Side-chain substitutions in a nanobody directed against CsuC

The target was CsuC, a chaperone of the type 1 pili usher pathway from Gammaproteobacteria.

Target sequence: MKIFTKALFLSLFTLLPSAALCGQLTVSPLIMKMSPSQPNAAYKLKNGSSQDGFYQIQLFAWEQGDDGENRLLQQDDLIITPPVTLIPGNEEQLVRVIQKNPQPSDSEKSYRLVISEVPDTESDQGANLKVLLRMSLPLFVGTPEQNHTLSVSLQDGTLRIRNTGTAHARVSNAYWQAPNQDKKFAIQEGLVGYVLPGRELLLPIETVPAESTVASFSASINGTPFTLLVKDSPK

Starting nanobody, numbered sequentially rather than by an antibody scheme: EVQLVESGGGLVQPGRSLTLSCAASGFTVSDNVMGWYRQAPGKQRELVAAIQGDRTAYADSVKGRFTISRDNAKNSIYLQMNSLRPEDTALYYCAAFDTRRYRWYWGQGTQVTVSS

A model of the two together, with the target as the first chain:
């Protein structure tokens, strides 16, 4: 069977424009996973506009505070190249990530790739209202044996989603339920947040109806639906 | 061996001008990405300006005051710094990305101090 026939049908379906969603730059992959045994990886950056753009590319260590606050720190574990480049209209740029000294660790290490559009001489920011692209994409260095381990508790109207595992949990499409009820009380559609190893995600929930008890928390965790019982929920 | 040698740094008063130079050897500056970065004490190294082909780009903090240029015959890049401010005080680095070898190179830096 010839690839051309299937590629033609797939191309027609996949070529529908999504310009409002992409911001004119497409990055693949959106979530990078690396291991110490595979110390090199590459992103593909495609400029989907007809105009050239300059981009700065940075890689930071990603730290979560006790309140779930994200911090980006200088790091010397990974090399990103190139750190700045012009990407002509409708062209692509390969961006490489290299581990300087790949070593196993007890827990997955977390980083953020930050891609920022840099104004050039031909774009006058003073005369026009223009929003420059900035993307922050997760990068993880770990092994298949590292996994998340989540528990959920409720305190003062706030769900505390704790990760005692060794790898991140990406939480999305969250809702809660009362005991023995099918009704789902939505918390947040789409991405809720990440819980890095050893950290917590704090998720305030709106008014719980009187006489209701929050018995379970459900969400997609790294793309797979999970339901967790809410533990030790003092009033 | 690729070498980048910066020069032209110094102590200047606010509002004055300086020109930084970066001479490259073992590396052709045309058709490659060249840039200037700076690092102030206690801060992260930041992009100041970049040049690739006929295109240039500038950090917001220096746009309109600084100009990057390239002289292919001298295999060099320059940074013209006008209307200098105390906030421009930093160690300035020449940087190069060799598109053929896919490698990034740095100079040793030249100090610019803007003090009243």

All structures and binding outcomes described here were computed predictions, not measurements.

The first variant combined Q52K in CDR2 with R103L in CDR3. Gln52 had rested against target Phe54 and Leu86 and hydrogen-bonded to the backbone of the latter, while Arg103 had no consistent contact. According to the structural model, the pair increased binding, and the variant became the current lead. Lys52 kept the packing without the hydrogen bond, Leu103 grazed target Thr81, and binder Tyr102 gained a hydrogen bond to target Gln93 and contact with Leu94. A better seated CDR3 may explain the gain, although neither substitution could be credited alone.

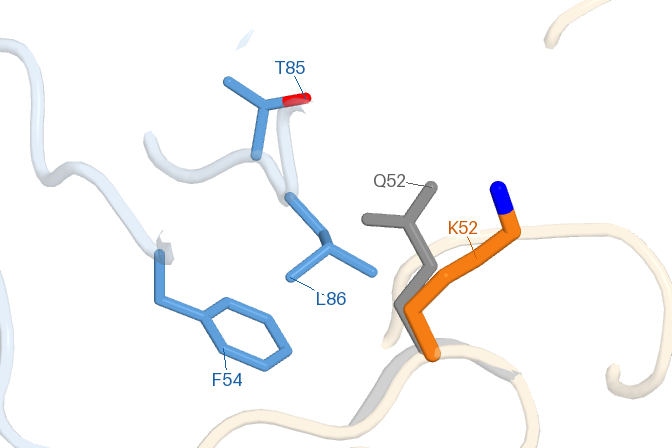
Q52K beside target Phe54, Thr85 and Leu86, with the old side chain in gray, the new one in orange and target residues in blue. The close-ups each come from a single predicted structure, whose polar contacts are dashed; only those that persist from model to model count as bonds in the text.

I51Y and R55H both altered CDR2. Ile51 had only brushed target Phe54, whereas Arg55 had formed salt bridges with target Asp52 and Asp120 and lain against Phe54 and Leu86. The predicted affinity of this variant came out far behind that of the current lead. No reliable binding pose emerged. Histidine, shorter and mostly uncharged, may have failed to cover the same surface, or tyrosine may have distorted the loop.

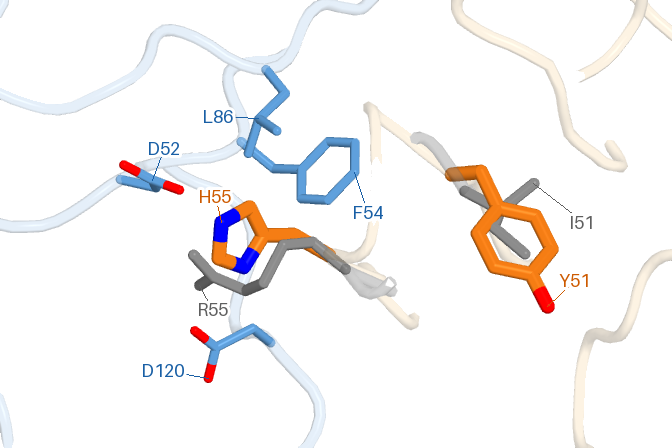
R55H and I51Y, laid onto the earlier design's pose, with target Asp52, Phe54, Leu86 and Asp120.

In CDR3, Y102R was paired with L103Y. Tyr102 had hydrogen-bonded to target Gln93 and the Leu94 backbone and packed against Leu94 and Arg96, while Leu103 had scarcely reached target Thr81. With these substitutions, the complex was expected to be much less stable. The binder could not be placed with confidence, plausibly because an arginine at position 102 would face the like charge of target Arg96.

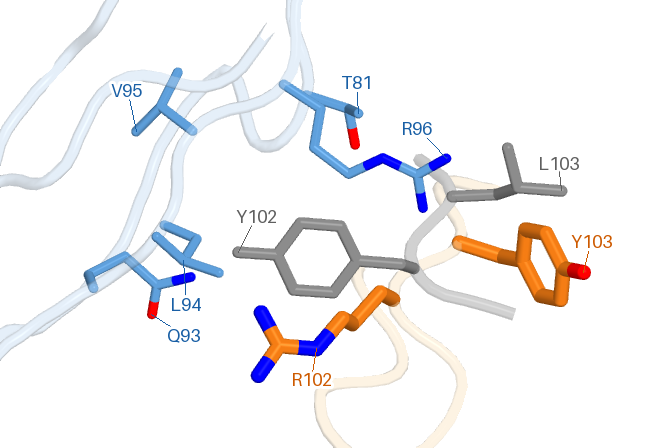
Y102R and L103Y near target Thr81, Gln93, Leu94 and Arg96.

Another variant joined Y102R to R101F, replacing both the tyrosine that lay along target Gln93, Leu94 and Arg96 and an arginine in marginal contact with Arg96. Its modelled association with the target was far weaker than in the current lead. Its pose was also uncertain. The shared Y102R was the simplest explanation for both results, though it was never examined alone.

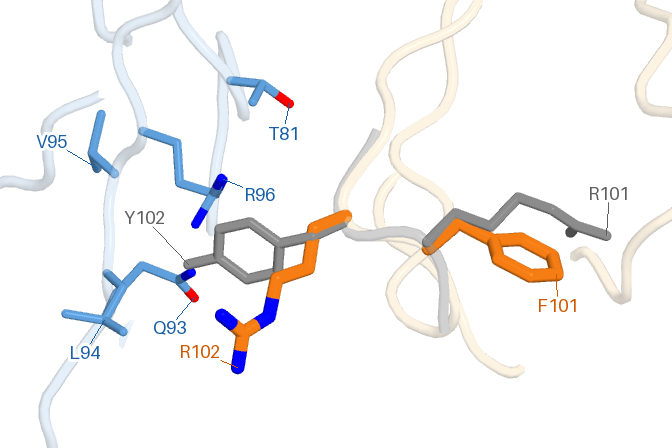
Y102R and R101F near target Gln93, Leu94 and Arg96.

V33L in CDR1 was introduced with R55K in CDR2. Val33 had touched target Val84, and Arg55 had bridged target Asp52 and Asp120 while covering Phe54 and Leu86. Following these substitutions, the predicted complex was more stable, and both were carried forward. Leu33 reached target Phe54 and Thr85 as well as Val84, and Lys55 retained the nonpolar contacts without the salt bridges. Those bridges thus appeared dispensable, and packing around target Phe54 may have mattered more.

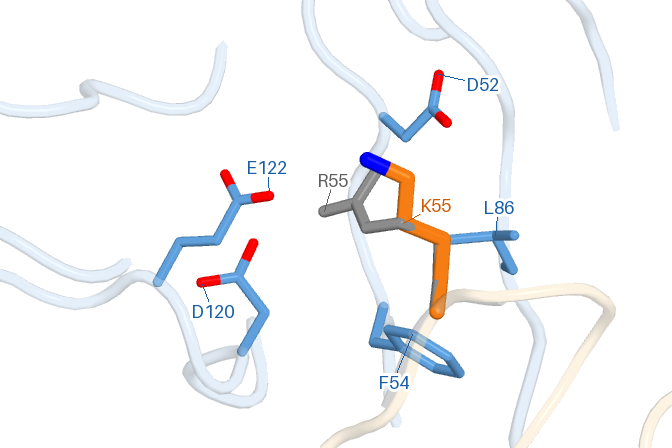
R55K among target Asp52, Phe54, Leu86, Asp120 and Glu122.

The next variant carried L33V and Y102M. Leu33 had contacted target Phe54, Val84 and Thr85, and Tyr102 had engaged target Gln93, Leu94 and Arg96. In the structural model, the pair decreased binding relative to the current lead. Val33 no longer reached target Phe54, and Met102 only skimmed the tyrosine's site, although binder Lys63 gained a salt bridge to target Asp124. Looser packing at either substituted position could account for the decline.

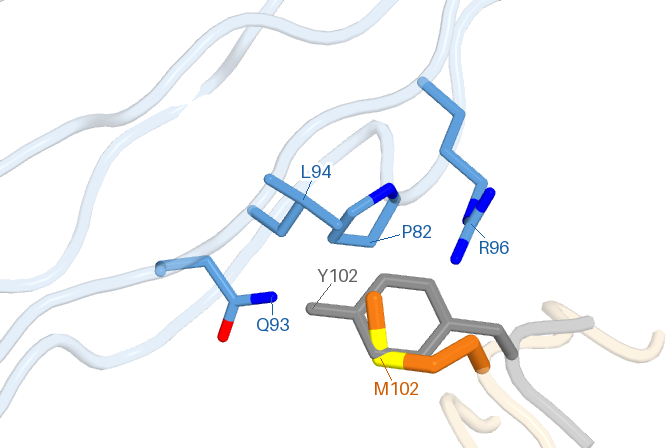
Y102M beside target Pro82, Gln93, Leu94 and Arg96.

L33W and Y102I changed the same two residues, the leucine on target Phe54, Val84 and Thr85 and the tyrosine on the target strand bearing Leu94 and Arg96. Set against the current lead, the variant fell far behind in computed affinity. It had no dependable pose from which to read contacts. Tryptophan may have been too large for position 33, or the β-branched isoleucine poorly shaped to lie along the strand.

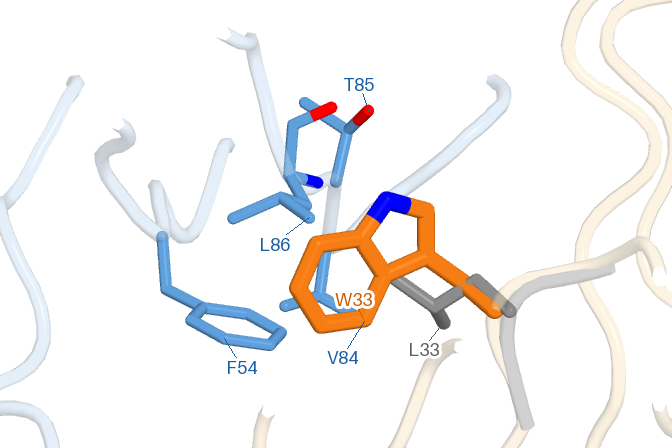
L33W, laid onto the earlier design's pose, with target Phe54, Val84, Thr85 and Leu86.

Within CDR2, A50L was combined with K52N. In the current lead, Ala50 sat against target Phe54 and Lys52 against target Leu86. Once the binder acquired both substitutions, the complex was predicted to be much less stable. No convincing arrangement of the two proteins was found. Leucine might have crowded the target's aromatic ring, while asparagine lacked the long aliphatic stem that lysine offered for packing.

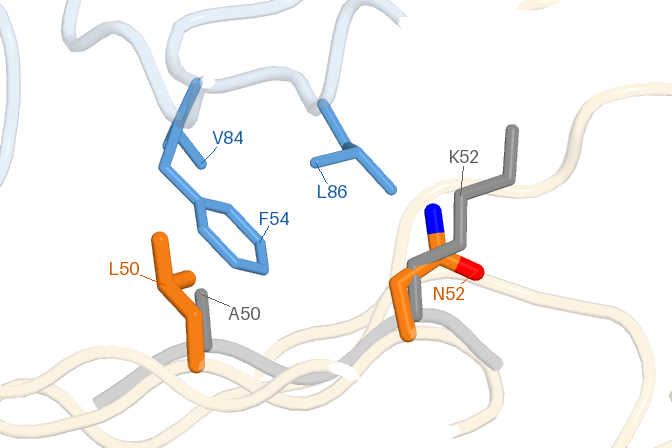
K52N and A50L with target Phe54, Val84 and Leu86.

L33Y and K55W placed aromatic residues in CDR1 and CDR2. Both original side chains had touched target Phe54, with Leu33 also meeting target Val84 and Thr85, and Lys55 target Leu86. In this variant, predicted binding was far weaker than in the current lead. The pose was unresolved, but one or both rings may have exceeded the space around target Phe54.

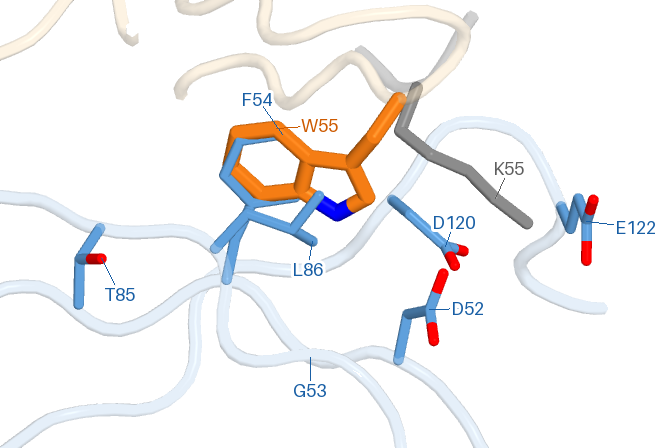
K55W, laid onto the earlier design's pose, with target Asp52, Phe54, Leu86 and Asp120.

L33V was then paired with W104D in CDR3. Leu33 had spanned target Phe54, Val84 and Thr85, and Trp104 had covered target Pro82, Pro83 and Val84. After these substitutions, the modelled complex was more stable, and the variant became the current lead. Val33 touched only target Val84, while Asp104 hydrogen-bonded to target Thr81. Elsewhere, binder Lys52 regained target Phe54, binder Tyr58 formed a backbone hydrogen bond with target Pro119, and binder Phe97 moved from target Pro82 to Pro83. Binder Tyr102 lost its hydrogen bond to target Gln93. Exchanging a bulky ring for a small hydrogen-bond acceptor may have let the interface settle differently, although that effect was not separated from the return to valine.

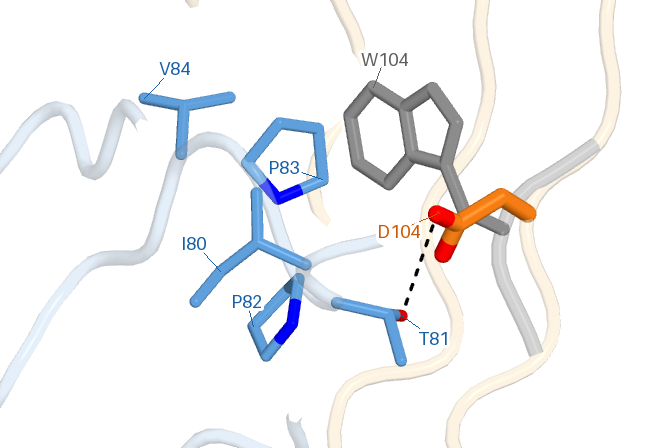
W104D beside target Thr81, Pro82, Pro83 and Val84.

A50W and I51M altered adjacent CDR2 residues, of which Ala50 had packed against target Phe54 and Ile51 had hardly met it. According to the model, the pair greatly decreased binding. Trp50 contacted target Phe54 and Val118, and Met51 made no lasting contact. Despite gains that included a salt bridge from binder Lys55 to target Asp120, binder Val33, Leu47 and Lys52 lost target Val84, Val118 and Phe54, respectively. The indole probably displaced its neighbours from the hydrophobic surface.

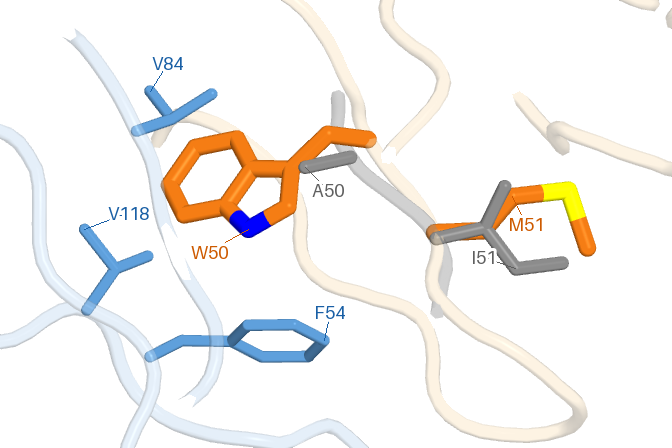
A50W and I51M with target Phe54, Val84 and Val118.

V33L was next combined with Y102E. Val33 had touched target Val84, and Tyr102 in the current lead lay across target Thr81, Pro82, Leu94 and Arg96. The variant's predicted affinity came out behind that of the lead. Leu33 broadened its contacts, but Glu102 kept only target Arg96, with which it formed a salt bridge, and the backbone of binder Thr99 lost a hydrogen bond to target Gln93. Charge pairing apparently did not make up for the tyrosine's broad packing.

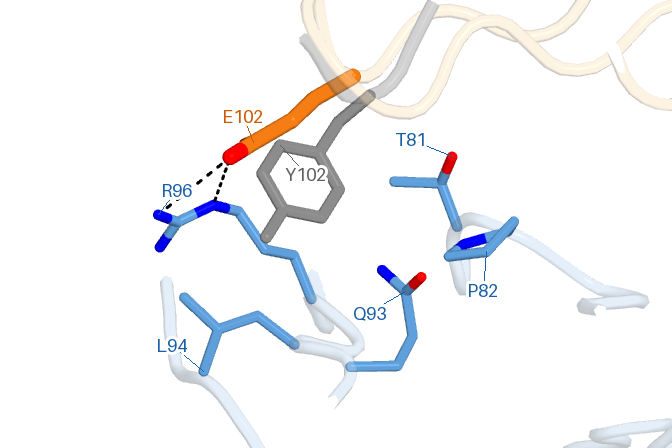
Y102E beside target Thr81, Pro82, Leu94 and Arg96.

Y58Q and Y102L replaced two tyrosines. Tyr58 in CDR2 had shared a backbone hydrogen bond with target Pro119 and leaned on Thr121, while Tyr102 had covered target Thr81, Pro82, Leu94 and Arg96. With both substitutions, the complex was expected to be about as stable as before, and the current lead was retained. Leu102 preserved the packing except at target Pro82. Gln58 made only glancing contacts, but binder Thr56 gained hydrogen bonds to target Thr121, perhaps in compensation. A suitably shaped nonpolar residue thus seemed able to stand in for the ring at position 102.

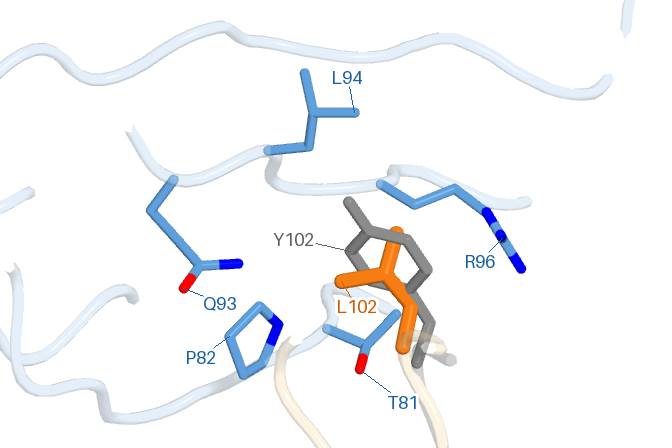
Y102L near target Thr81, Pro82, Leu94 and Arg96.

A50F and D104I exchanged the alanine facing target Phe54 and the aspartate hydrogen-bonded to target Thr81. The variant's computed hold on the target was far weaker than that of the current lead. No trustworthy pose was obtained. Crowding at position 50 would agree with the leucine and tryptophan variants, but the isoleucine side chain also could not accept the aspartate's hydrogen bond.

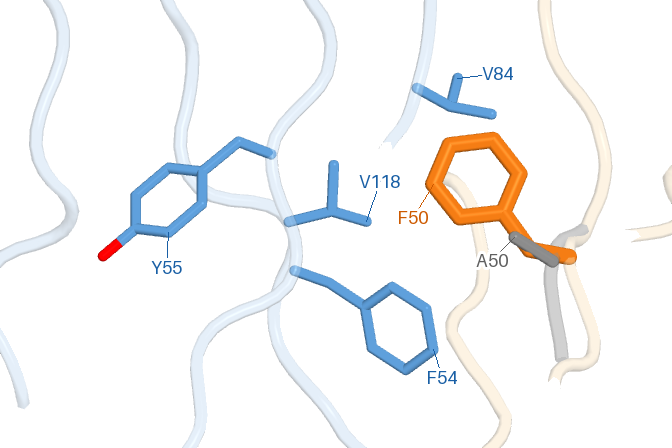
A50F with target Phe54, Tyr55, Val84 and Val118.

K52V in CDR2 accompanied Y102D in CDR3. Lys52 had rested on target Phe54 and Leu86, and Tyr102 on target Thr81, Pro82, Leu94 and Arg96. Following these substitutions, the modelled complex was much less stable. The pose shifted, leaving Val52 with only target Phe54 and Asp102 with only target Arg96, to which it formed a salt bridge. Binder Ala50 moved from target Phe54 to Val84 and binder Lys55 paired with target Asp120, while binder Leu47 and Tyr58 lost their respective contacts with target Val118 and Pro119. The shorter side chains probably covered too little surface to hold the binder in its former orientation.

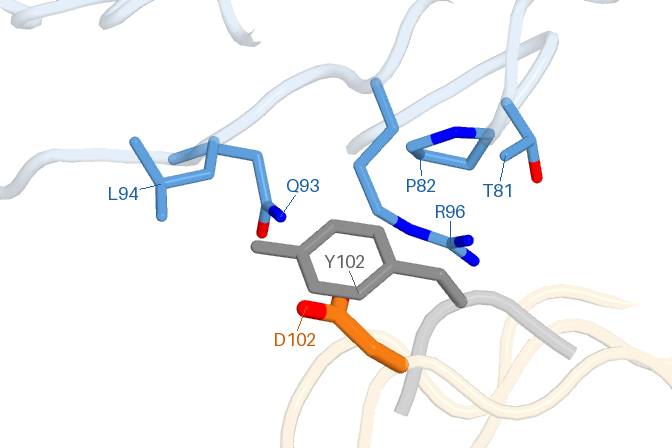
Y102D beside target Thr81, Pro82, Leu94 and Arg96.

A50V was introduced with K55L. Ala50 had contacted target Phe54, and Lys55 had lain against target Asp52, Phe54 and Leu86. According to the structural model, the pair left binding about the same, and neither was carried forward. Val50 added contact with target Val84 as binder Val33 lost it, and Leu55 kept the lysine's partners. This suggested that position 50 tolerated modest enlargement and that position 55 served more through packing than charge.

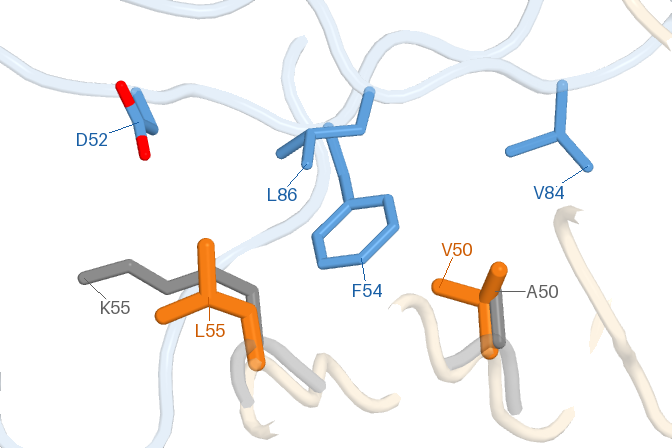
K55L and A50V with target Asp52, Phe54, Val84 and Leu86.

V33M and D104I replaced the valine touching target Val84 and the aspartate hydrogen-bonded to target Thr81. The variant's predicted affinity came out far behind that of the current lead. Its pose was too uncertain for contacts to explain the result. Since both variants carrying D104I fared poorly, isoleucine at this position was a plausible cause, though it was never examined alone.

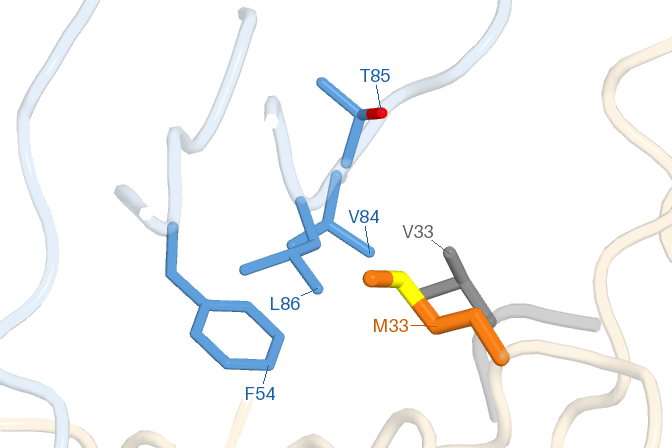
V33M with target Phe54, Val84, Thr85 and Leu86.

The best design overall was the variant that introduced L33V and W104D. It differed from the starting nanobody by Q52K, R55K, R103L and W104D, position 33 having returned to valine. Its interface was modelled with confidence, and its predicted binding was far stronger than at the start.

Final sequence: EVQLVESGGGLVQPGRSLTLSCAASGFTVSDNVMGWYRQAPGKQRELVAAIKGDKTAYADSVKGRFTISRDNAKNSIYLQMNSLRPEDTALYYCAAFDTRRYLDYWGQGTQVTVSS

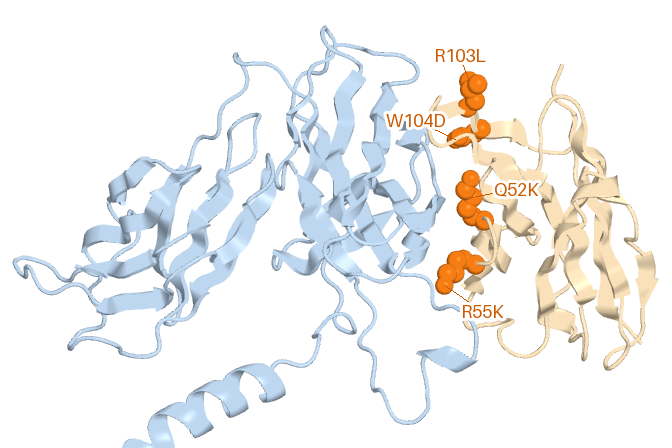
The whole final complex, with the target in pale blue, the binder in pale orange and the side chains that differ from the start as orange spheres.

Taken together, the predictions favoured close packing on two patches of CsuC. Around target Phe54, Val84 and Leu86, they favoured a binder with valine or leucine at position 33, alanine or valine at 50, a long side chain such as lysine at 52, and lysine or leucine at 55. Across target Thr81, Pro82, Leu94 and Arg96, they favoured tyrosine or leucine at binder position 102, with aspartate at 104 to hydrogen-bond to Thr81. Binder Gln44, Leu47, Ala57, Tyr58, Lys63, Phe97 and Thr99 completed the interface. Although substitutions were only assessed in pairs, the predictions argued against aromatic residues at 33, 50 and 55, leucine at 50, short side chains at 52, methionine or either charge at 102, and isoleucine at 102 or 104. They also argued against giving up broad packing for a salt bridge.